A methionine sits in the middle of this site on the target, a Roadblock/LAMTOR2 domain-containing protein. It shares a helical surface with an arginine and a row of lysines, beside a loop bearing a serine and an aspartate.

Target sequence: MAKLDQLIREIQTELGADFLYMEVVGSDGLSIAGANLTSLDVAAVAARLTMVVKLAGKVADKLNLGEVEENLITVDKGYSLMHELGDGSYFVVLGLARDAALGVARMLMKDYSEQLWDAIPR

Starting minibinder, 91 residues: SITANDVLRAANRLSDEISEDGDDEDSEVMILLLEILTDPDESPDQDFLREVFSMLSSIRRAARRGASSSVIRSMLRDLLRVLRAYLRRRR

Predicted complex (target, then binder):
């Protein structure tokens, strides 16, 4: 837990003003670590986005598209970037400001993915 | 008392416990639960949440006890009837 919190703080620092929220979420929809600078109910968001991620995975599997690495929802208030960790039993939900540089966020998810996965107690 | 998040968590756990043969029913359950439990204007009452949670729990127990895909899919279809009926009444 302390290691996960440290890694999230590092990502938050790298993103600066672009960072809105980040949650590490299990396949049951439970957030085990995160930071939230918004008024959103992150538990409610995490539970629902877990179903979105599962549905995207089922579609990719049925259509034989390959493994899903990322989901992105772009809305007028920002981005919600979902990135799978390890064997897909956990994922990150990263909320970003609308003017954020997505390339930087994607780079951070790729660079931190293994450390985040290794820090999950399991 | 049963919360919407309790129901969503049970449904997410169930999704991990059933075989691919039930994927279509599982997908529809998730879609309908998202529609019902994310409505900003109407929150389901405790009787509905308890009924759905109880049905999800029963399906999960059946899956853990090794029930066949046919049995699991039949139970999922029963749940779908409850969810669809709720949505029809809400309109």
């Amino acid at each position: 837990m302390a290691k996960l919190d440290q890694l999230i703080r590092e990502i938050q620092t790298e993103l600066g003003a672009d960072f809105l929220y980040m949650e590490v979420v299990g396949s049951d929809g439970l957030s085990i670590a995160g930071a939230n600078l918004t008024s959103l109910d992150v538990a409610a968001v995490a539970a629902r986005l877990t179903m979105v991620v599962k549905l995207a995975g089922k579609v990719a599997d049925k259509l034989n598209l390959g493994e899903v690495e990322e989901n992105l929802i772009t809305v007028d208030k920002g981005y919600s970037l979902m990135h799978e960790l390890g064997d897909g039993s956990y994922f990150v939900v990263l909320g970003l400001a609308r003017d954020a540089a997505l390339g930087v966020a994607r780079m951070l998810m790729k660079d931190y993915s293994e450390q985040l996965w290794d820090a999950i107690p399991r | 008392s049963i919360t919407a998040n309790d129901v969503l968590r049970a449904a997410n756990r169930l999704s991990d416990e059933i075989s691919e043969d039930g994927d279509d029913e599982d997908s529809e359950v998730m879609i309908l639960l998202l529609e019902i439990l994310t409505d900003p204007d109407e929150s389901p009452d405790q009787d509905f949440l308890r009924e759905v949670f109880s049905m999800l729990s029963s399906i999960r127990r059946a899956a853990r006890r090794g029930a066949s895909s046919s049995v699991i899919r039949s139970m999922l279809r029963d749940l779908l009837r409850v969810l669809r009926a709720y949505l029809r009444r809400r309109r």

From the binder's first helix, Leu8 and Asn12 lie against target Met51, while Arg9, Arg13 and Asp16 reach the loop. From its second helix, Met30 and Leu34 also cover that methionine, and Asp23, Asp24 and Asp26 pair with the lysines. All structures and changes in binding here come from computation, with nothing measured at the bench. Every mutation is in the binder, and each design is made from and compared with the template, the best design so far.

If tyrosine goes in place of Arg13 and glutamate in place of Asp23, the template is predicted to remain by far the better binder. Arg13 forms a salt bridge with target Asp28, which the neutral tyrosine only grazes, and binder Arg9 also loses contact there. Glu23 trades a bridge to target Lys58 for one to Lys62. The lost charge pair at the loop seems the likelier cause.

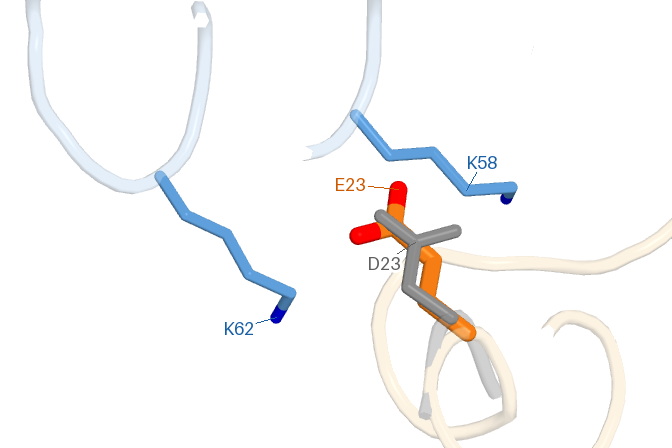
Glutamate (orange) in place of Asp23 (gray), with target Lys58 and Lys62 in blue. Dashes in these pictures mark polar contacts in a single prediction; the text counts only contacts that most of the models share.

Honestly, the design with glutamine in place of Leu8 and methionine in place of Arg9 looks like a long step backward in predicted binding. Leu8 rests on target Ala47, Arg48 and Met51, and Arg9 on target Asp28. The mutant cannot be placed reliably, so its contacts are unknown, but a polar amide may suit the leucine's greasy patch poorly.

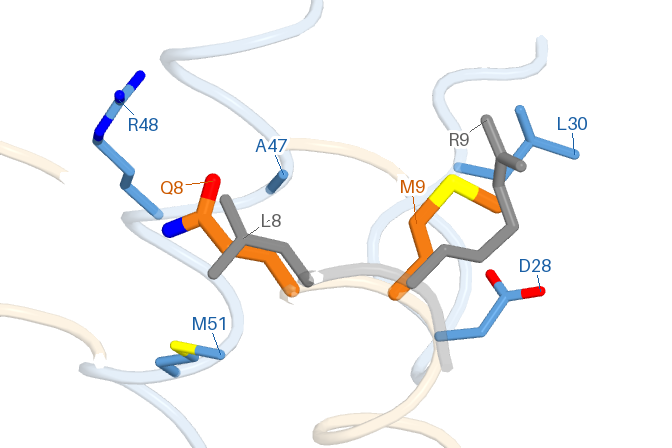
Glutamine in place of Leu8 and methionine in place of Arg9, with target Asp28, Ala47, Arg48 and Met51.

With aspartate in place of Asn12, lysine in place of Asp26 and asparagine in place of Leu34, predicted engagement falls far below the template's. No dependable binding arrangement emerges. Each mutation could hurt: Asp12 puts a negative charge near target Asp28, Lys26 reverses a charge paired with target Lys58, and Asn34 removes hydrophobic cover from target Met51.

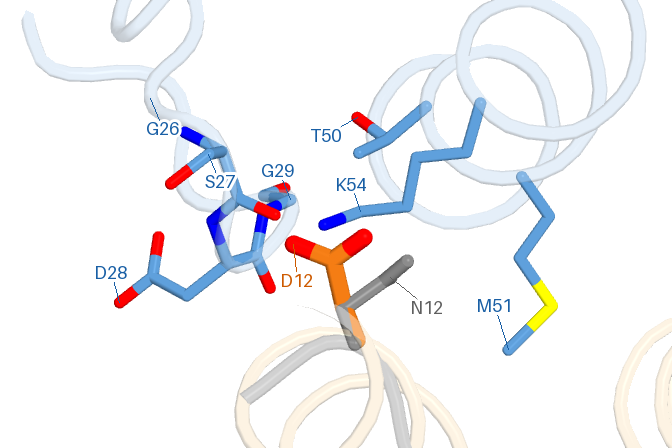
Aspartate in place of Asn12, laid onto the template's pose, with target Asp28, Thr50, Met51 and Lys54.

If lysine goes in place of Ile31 and tyrosine in place of Leu34, the template is expected to stay far ahead. Ile31 only brushes target Leu55, whereas Leu34 fits against target Arg48 and Met51. The mutant's placement is uncertain; a new charge and a bulky ring may both be awkward on this largely nonpolar stretch.

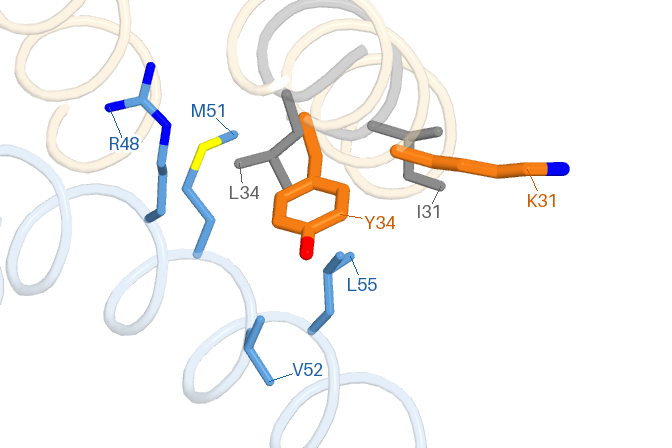
Tyrosine in place of Leu34 and lysine in place of Ile31, with target Arg48, Met51, Val52 and Leu55.

The design with phenylalanine in place of Leu8, asparagine in place of Asp16 and lysine in place of Leu34 looks like a major setback in the prediction. It alters both leucines that flank target Met51 and removes the charge that Asp16 pairs with target Lys54. Disturbed hydrophobic packing is a plausible cause, though there is no trustworthy complex to show it.

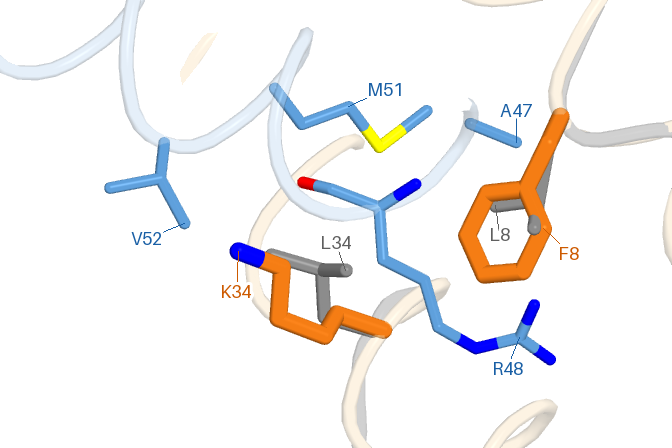
Phenylalanine in place of Leu8 and lysine in place of Leu34, laid onto the template's pose, with target Ala47, Arg48 and Met51.

The effect of leucine in place of Asn12 and glutamine in place of Asp26 is reduced engagement in the model. Leu12 still touches target Asp28, Thr50, Met51 and Lys54, but lacks the asparagine's hydrogen bond to the backbone of target Ala47. At binder position 26, a salt bridge to target Lys58 becomes a hydrogen bond. Binder Ser15 and Met30 also come away from target Lys54, perhaps because the leucine crowds the site.

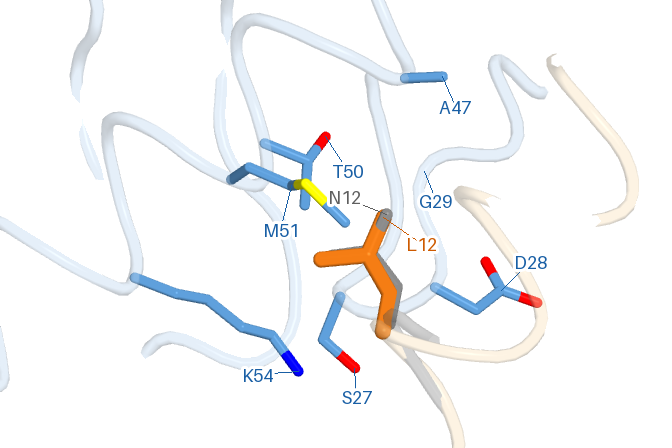
Leucine in place of Asn12, with target Asp28, Ala47, Thr50, Met51 and Lys54.

If alanine goes in place of Asn12 and asparagine in place of Asp16, the template is predicted to be outperformed. Ala12 keeps only the contact with target Asp28. Asn16 retains the hydrogen bond to target Ser27 and exchanges the salt bridge to target Lys54 for a hydrogen bond. Binder Arg9 shifts from target Asp28 to Gly29, and binder Leu8 leaves target Met51, while binder Asp26 and Ile31 settle against target Lys58 and Leu55, respectively. A small residue at 12 may let the helices seat more comfortably, but neither mutation is isolated. Both enter the template.

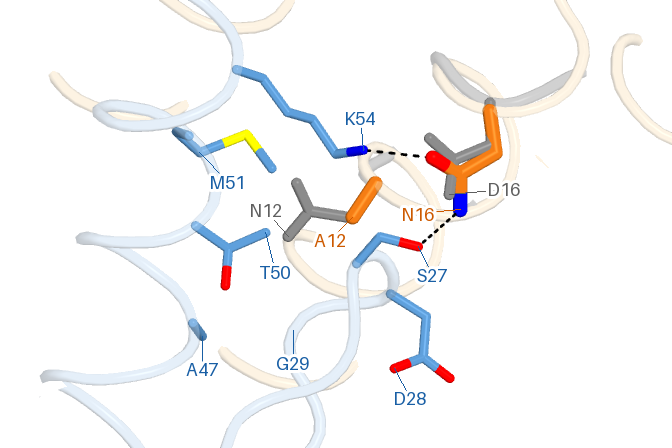
Alanine in place of Asn12 and asparagine in place of Asp16, with target Ser27, Asp28, Met51 and Lys54.

Honestly, the design with aspartate in place of Ser15, threonine in place of the binder's Ser27 and threonine in place of Ile31 looks like an improvement in predicted binding. Where Ser15 simply leans on target Lys54, Asp15 adds salt bridges to that lysine and to target Lys58. Thr27 makes firmer contact with target Lys58, Thr31 nearly lets go of target Leu55, and binder Asp23 gains a bridge to target Lys62. Better charge pairing along the lysines probably helps, and all three mutations are carried forward.

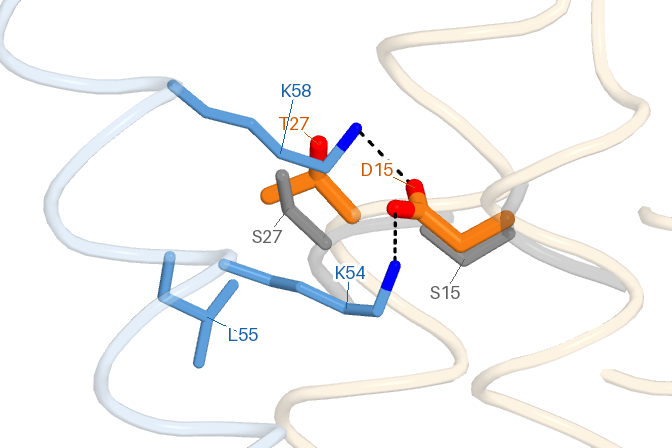
Aspartate in place of Ser15 and threonine in place of binder Ser27, with target Lys54, Leu55 and Lys58.

With glutamate in place of Asp15 and aspartate in place of Asn16, computed engagement drops sharply relative to the new template. Glu15 keeps the bridges to target Lys54 and Lys58, and Asp16 bridges to target Lys54 while still bonding to target Ser27. These contacts do not explain the loss. Adjacent acids might repel each other, or the longer glutamate might fit less well.

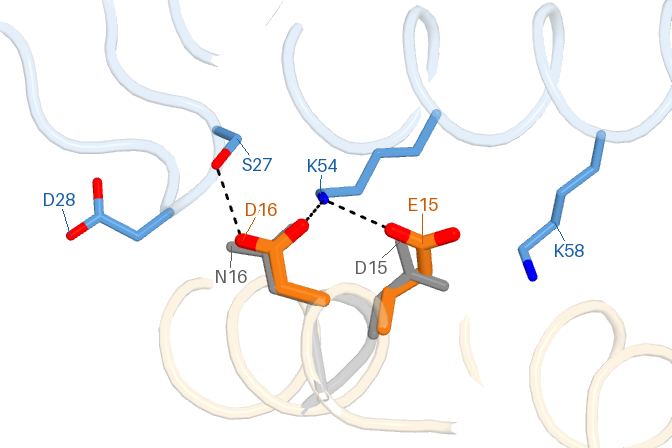
Glutamate in place of Asp15 and aspartate in place of Asn16, with target Ser27, Asp28, Lys54 and Lys58.

If proline goes in place of Ser19 and alanine in place of Ser58, the template is expected to be roughly matched, and it stays. These binder positions, in a loop and the third helix, make no lasting contact with the target before or after. A new contact between binder Asn5 and target Ala44 brings no evident benefit.

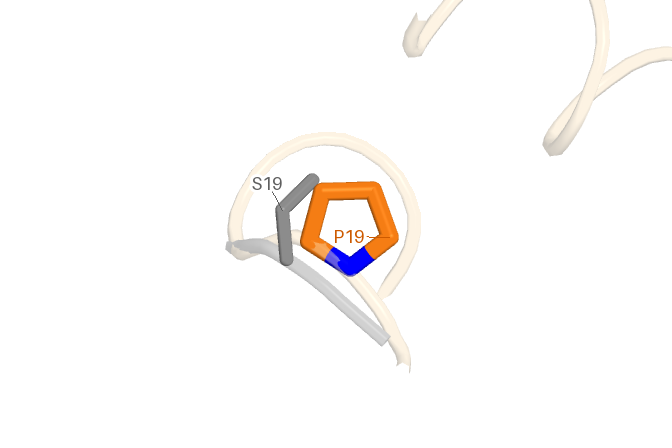
Proline in place of Ser19, with no target residue close enough to draw.

The design with serine in place of Ala4 and arginine in place of Asp47 looks like a wash in the prediction. Binder residue 4 only skims target Arg48, with or without a hydroxyl, and the charge reversal in the third helix lies outside the interface. Neither mutation is kept.

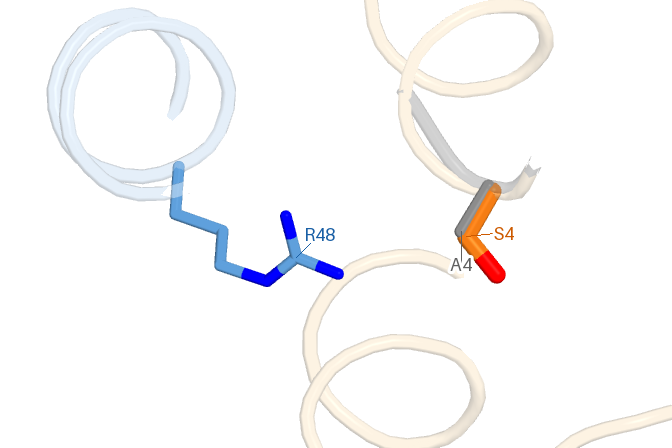
Serine in place of Ala4, with target Arg48.

Alanine in place of Leu37 and serine in place of Arg50 leave predicted engagement comparable to the template's. Binder residue 37 hydrogen-bonds to target Arg48 through its backbone, which alanine also does, and binder position 50 is off the interface. Binder Thr38 loses its hydrogen bond to the same arginine at no clear cost.

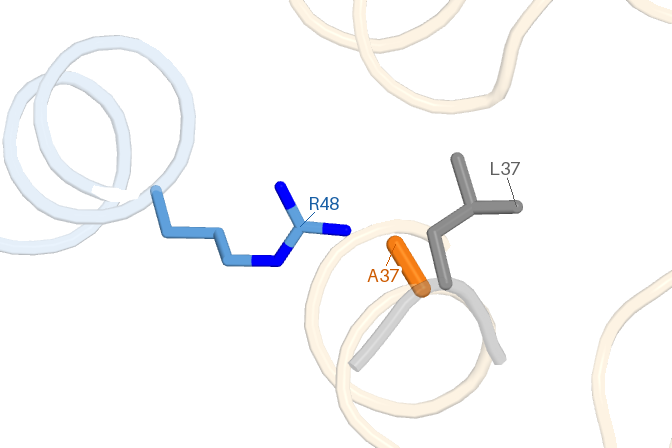
Alanine in place of Leu37, with target Arg48.

If asparagine goes in place of Asp41 and alanine in place of Val52, the design is predicted to bind about as well as the template. Neither the loop position nor the third-helix position engages the target in either form, which probably explains why losing a charge and some bulk matters so little.

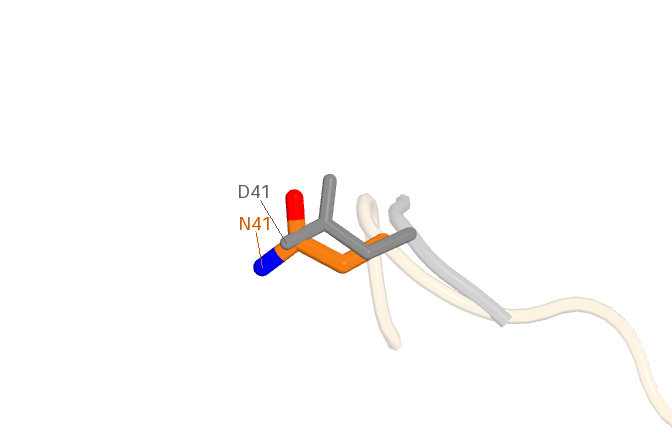
Asparagine in place of Asp41, with no target residue near enough to show.

Honestly, pairing alanine in place of Leu37 with valine in place of Ala63 looks like a draw in the model. The backbone bond to target Arg48 again survives while the hydrogen bond from binder Thr38 disappears. Residue 63, in the binder's third helix, has no steady partner on the target either way.

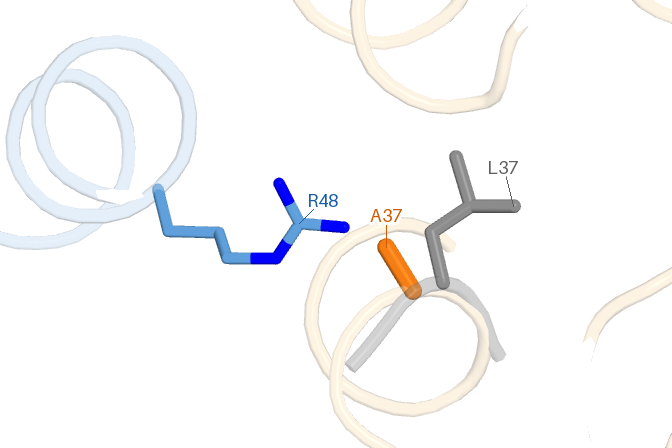
Alanine in place of Leu37, shown beside target Arg48.

The effect of alanine in place of Leu8, valine in place of Ala12 and glutamate in place of Asp15 is a large fall in predicted engagement. Ala8 reaches target Ala47 but no longer Arg48. Val12 adds contacts with target Thr50, Met51 and Lys54, and Glu15 preserves the lysine bridges. Farther off, binder Asn5, Arg9 and Asp23 lose their links to target Arg48, Gly29 and Lys62, respectively. The branched valine may shift the helix while the shortened residue 8 loosens its hold, though the glutamate could contribute too.

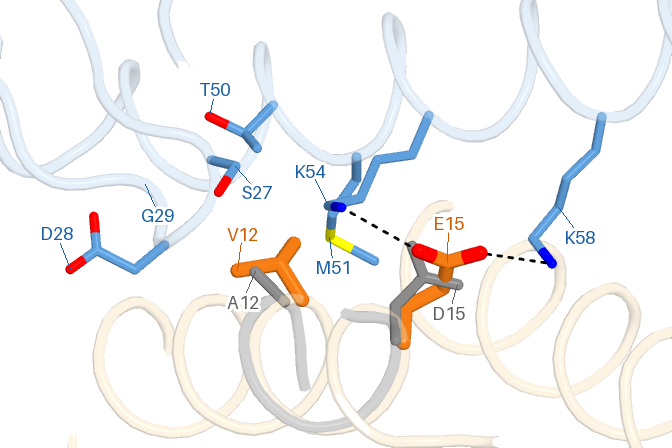
Valine in place of Ala12 and glutamate in place of Asp15, with target Asp28, Thr50, Met51, Lys54 and Lys58.

If glutamate goes in place of Asn16 and tryptophan in place of Asp24, the template is predicted to be much the stronger binder. Glu16 keeps the hydrogen bond to target Ser27 and forms a salt bridge with target Lys54. Trp24 gives up the bridge to target Lys62 and finds no stable substitute. That loss may be responsible, as may another acid placed beside binder Asp15.

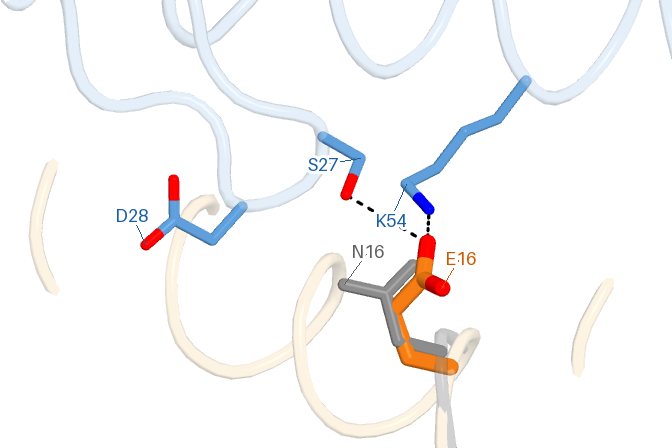
Glutamate in place of Asn16, with target Ser27, Asp28 and Lys54.

The design with tyrosine in place of both Arg13 and Asn16 looks like a big step backward in computed binding. Tyr13 lies against target Asp28 without the salt bridge, and Tyr16 holds target Ser27 but loses the hydrogen bond to target Lys54. Binder Asp23 and Thr38 also lose bonds to target Lys62 and Arg48, respectively. Aromatic rings seem a poor exchange for matched polar partners here.

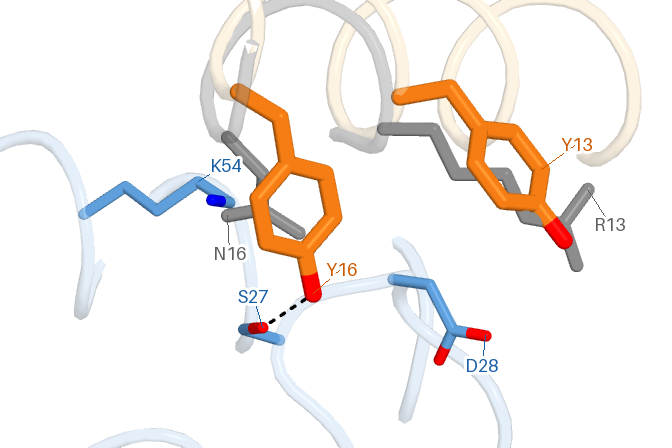
Tyrosine in place of both Asn16 and Arg13, with target Ser27, Asp28 and Lys54.

With tyrosine in place of Arg9 and serine in place of Asp15, modelled engagement is reduced relative to the template. Tyr9 keeps the arginine's contacts with target Gly29 and Leu30 and adds target Ala47. Ser15 still touches target Lys54 but forfeits the salt bridges, and binder Asp23 loses its bridge to target Lys62. The added packing apparently cannot make up for the missing charge pairs.

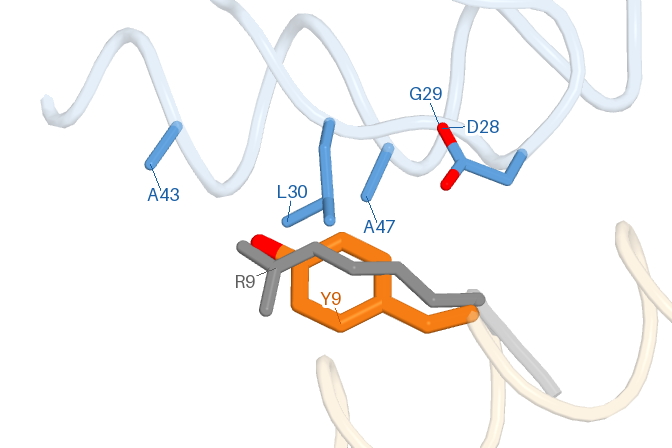
Tyrosine in place of Arg9, with target Gly29, Leu30 and Ala47.

If alanine goes in place of Leu37 and arginine in place of Asp47, the template is expected to be about equalled, and it is retained. Binder residue 47 remains outside the interface. Ala37 maintains the backbone bond to target Arg48, and the hydrogen bond lost from binder Thr38 again appears dispensable.

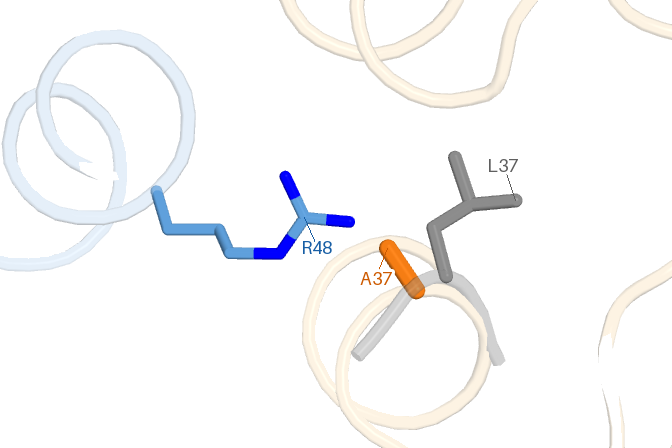
Alanine in place of Leu37, next to target Arg48.

The best design overall carries alanine in place of Asn12, aspartate in place of Ser15, asparagine in place of Asp16, and threonine in place of both Ser27 and Ile31. It is predicted to bind better than the starting design, and its interface is modelled with confidence.

Final sequence: SITANDVLRAAARLDNEISEDGDDEDTEVMTLLLEILTDPDESPDQDFLREVFSMLSSIRRAARRGASSSVIRSMLRDLLRVLRAYLRRRR

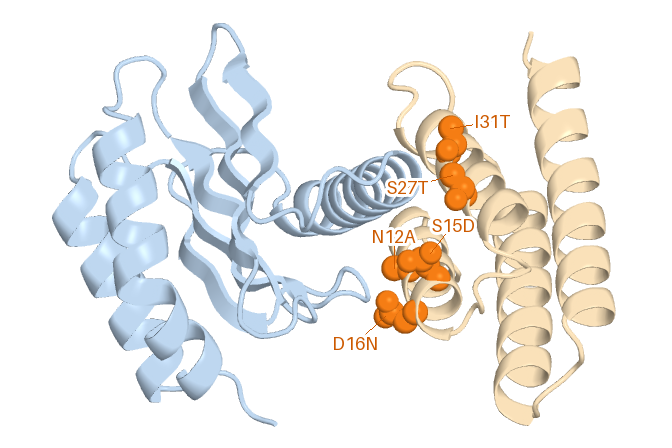
The final complex, with the target pale blue, the binder pale orange and the side chains that differ from the start as orange spheres.

The predictions favor a binder with a nonpolar center and carefully placed charges around it. Binder Leu8, Met30 and Leu34 together cover target Ala47, Arg48, Met51 and Leu55. Every design that replaces Leu8 or Leu34 is predicted to bind far worse, so both are best left as leucine. At binder position 12, alanine is favored, even though larger side chains touch more of the target.

Around that center, the predictions favor arginine at binder position 13 for target Asp28, and aspartates at 15, 23, 24 and 26 for target Lys54, Lys58 and Lys62. With aspartate at 15, position 16 appears best as a neutral asparagine that bonds to target Ser27 and Lys54. Things to avoid are tyrosine at 13 or 16, glutamate at 15, acids at both 15 and 16, and removal of the acids facing the lysines. Binder position 37 contributes through its backbone and tolerates alanine, while the mutations tried in the binder's loops and third helix make little predicted difference. Because every design combines mutations, each of these single-position preferences remains an inference.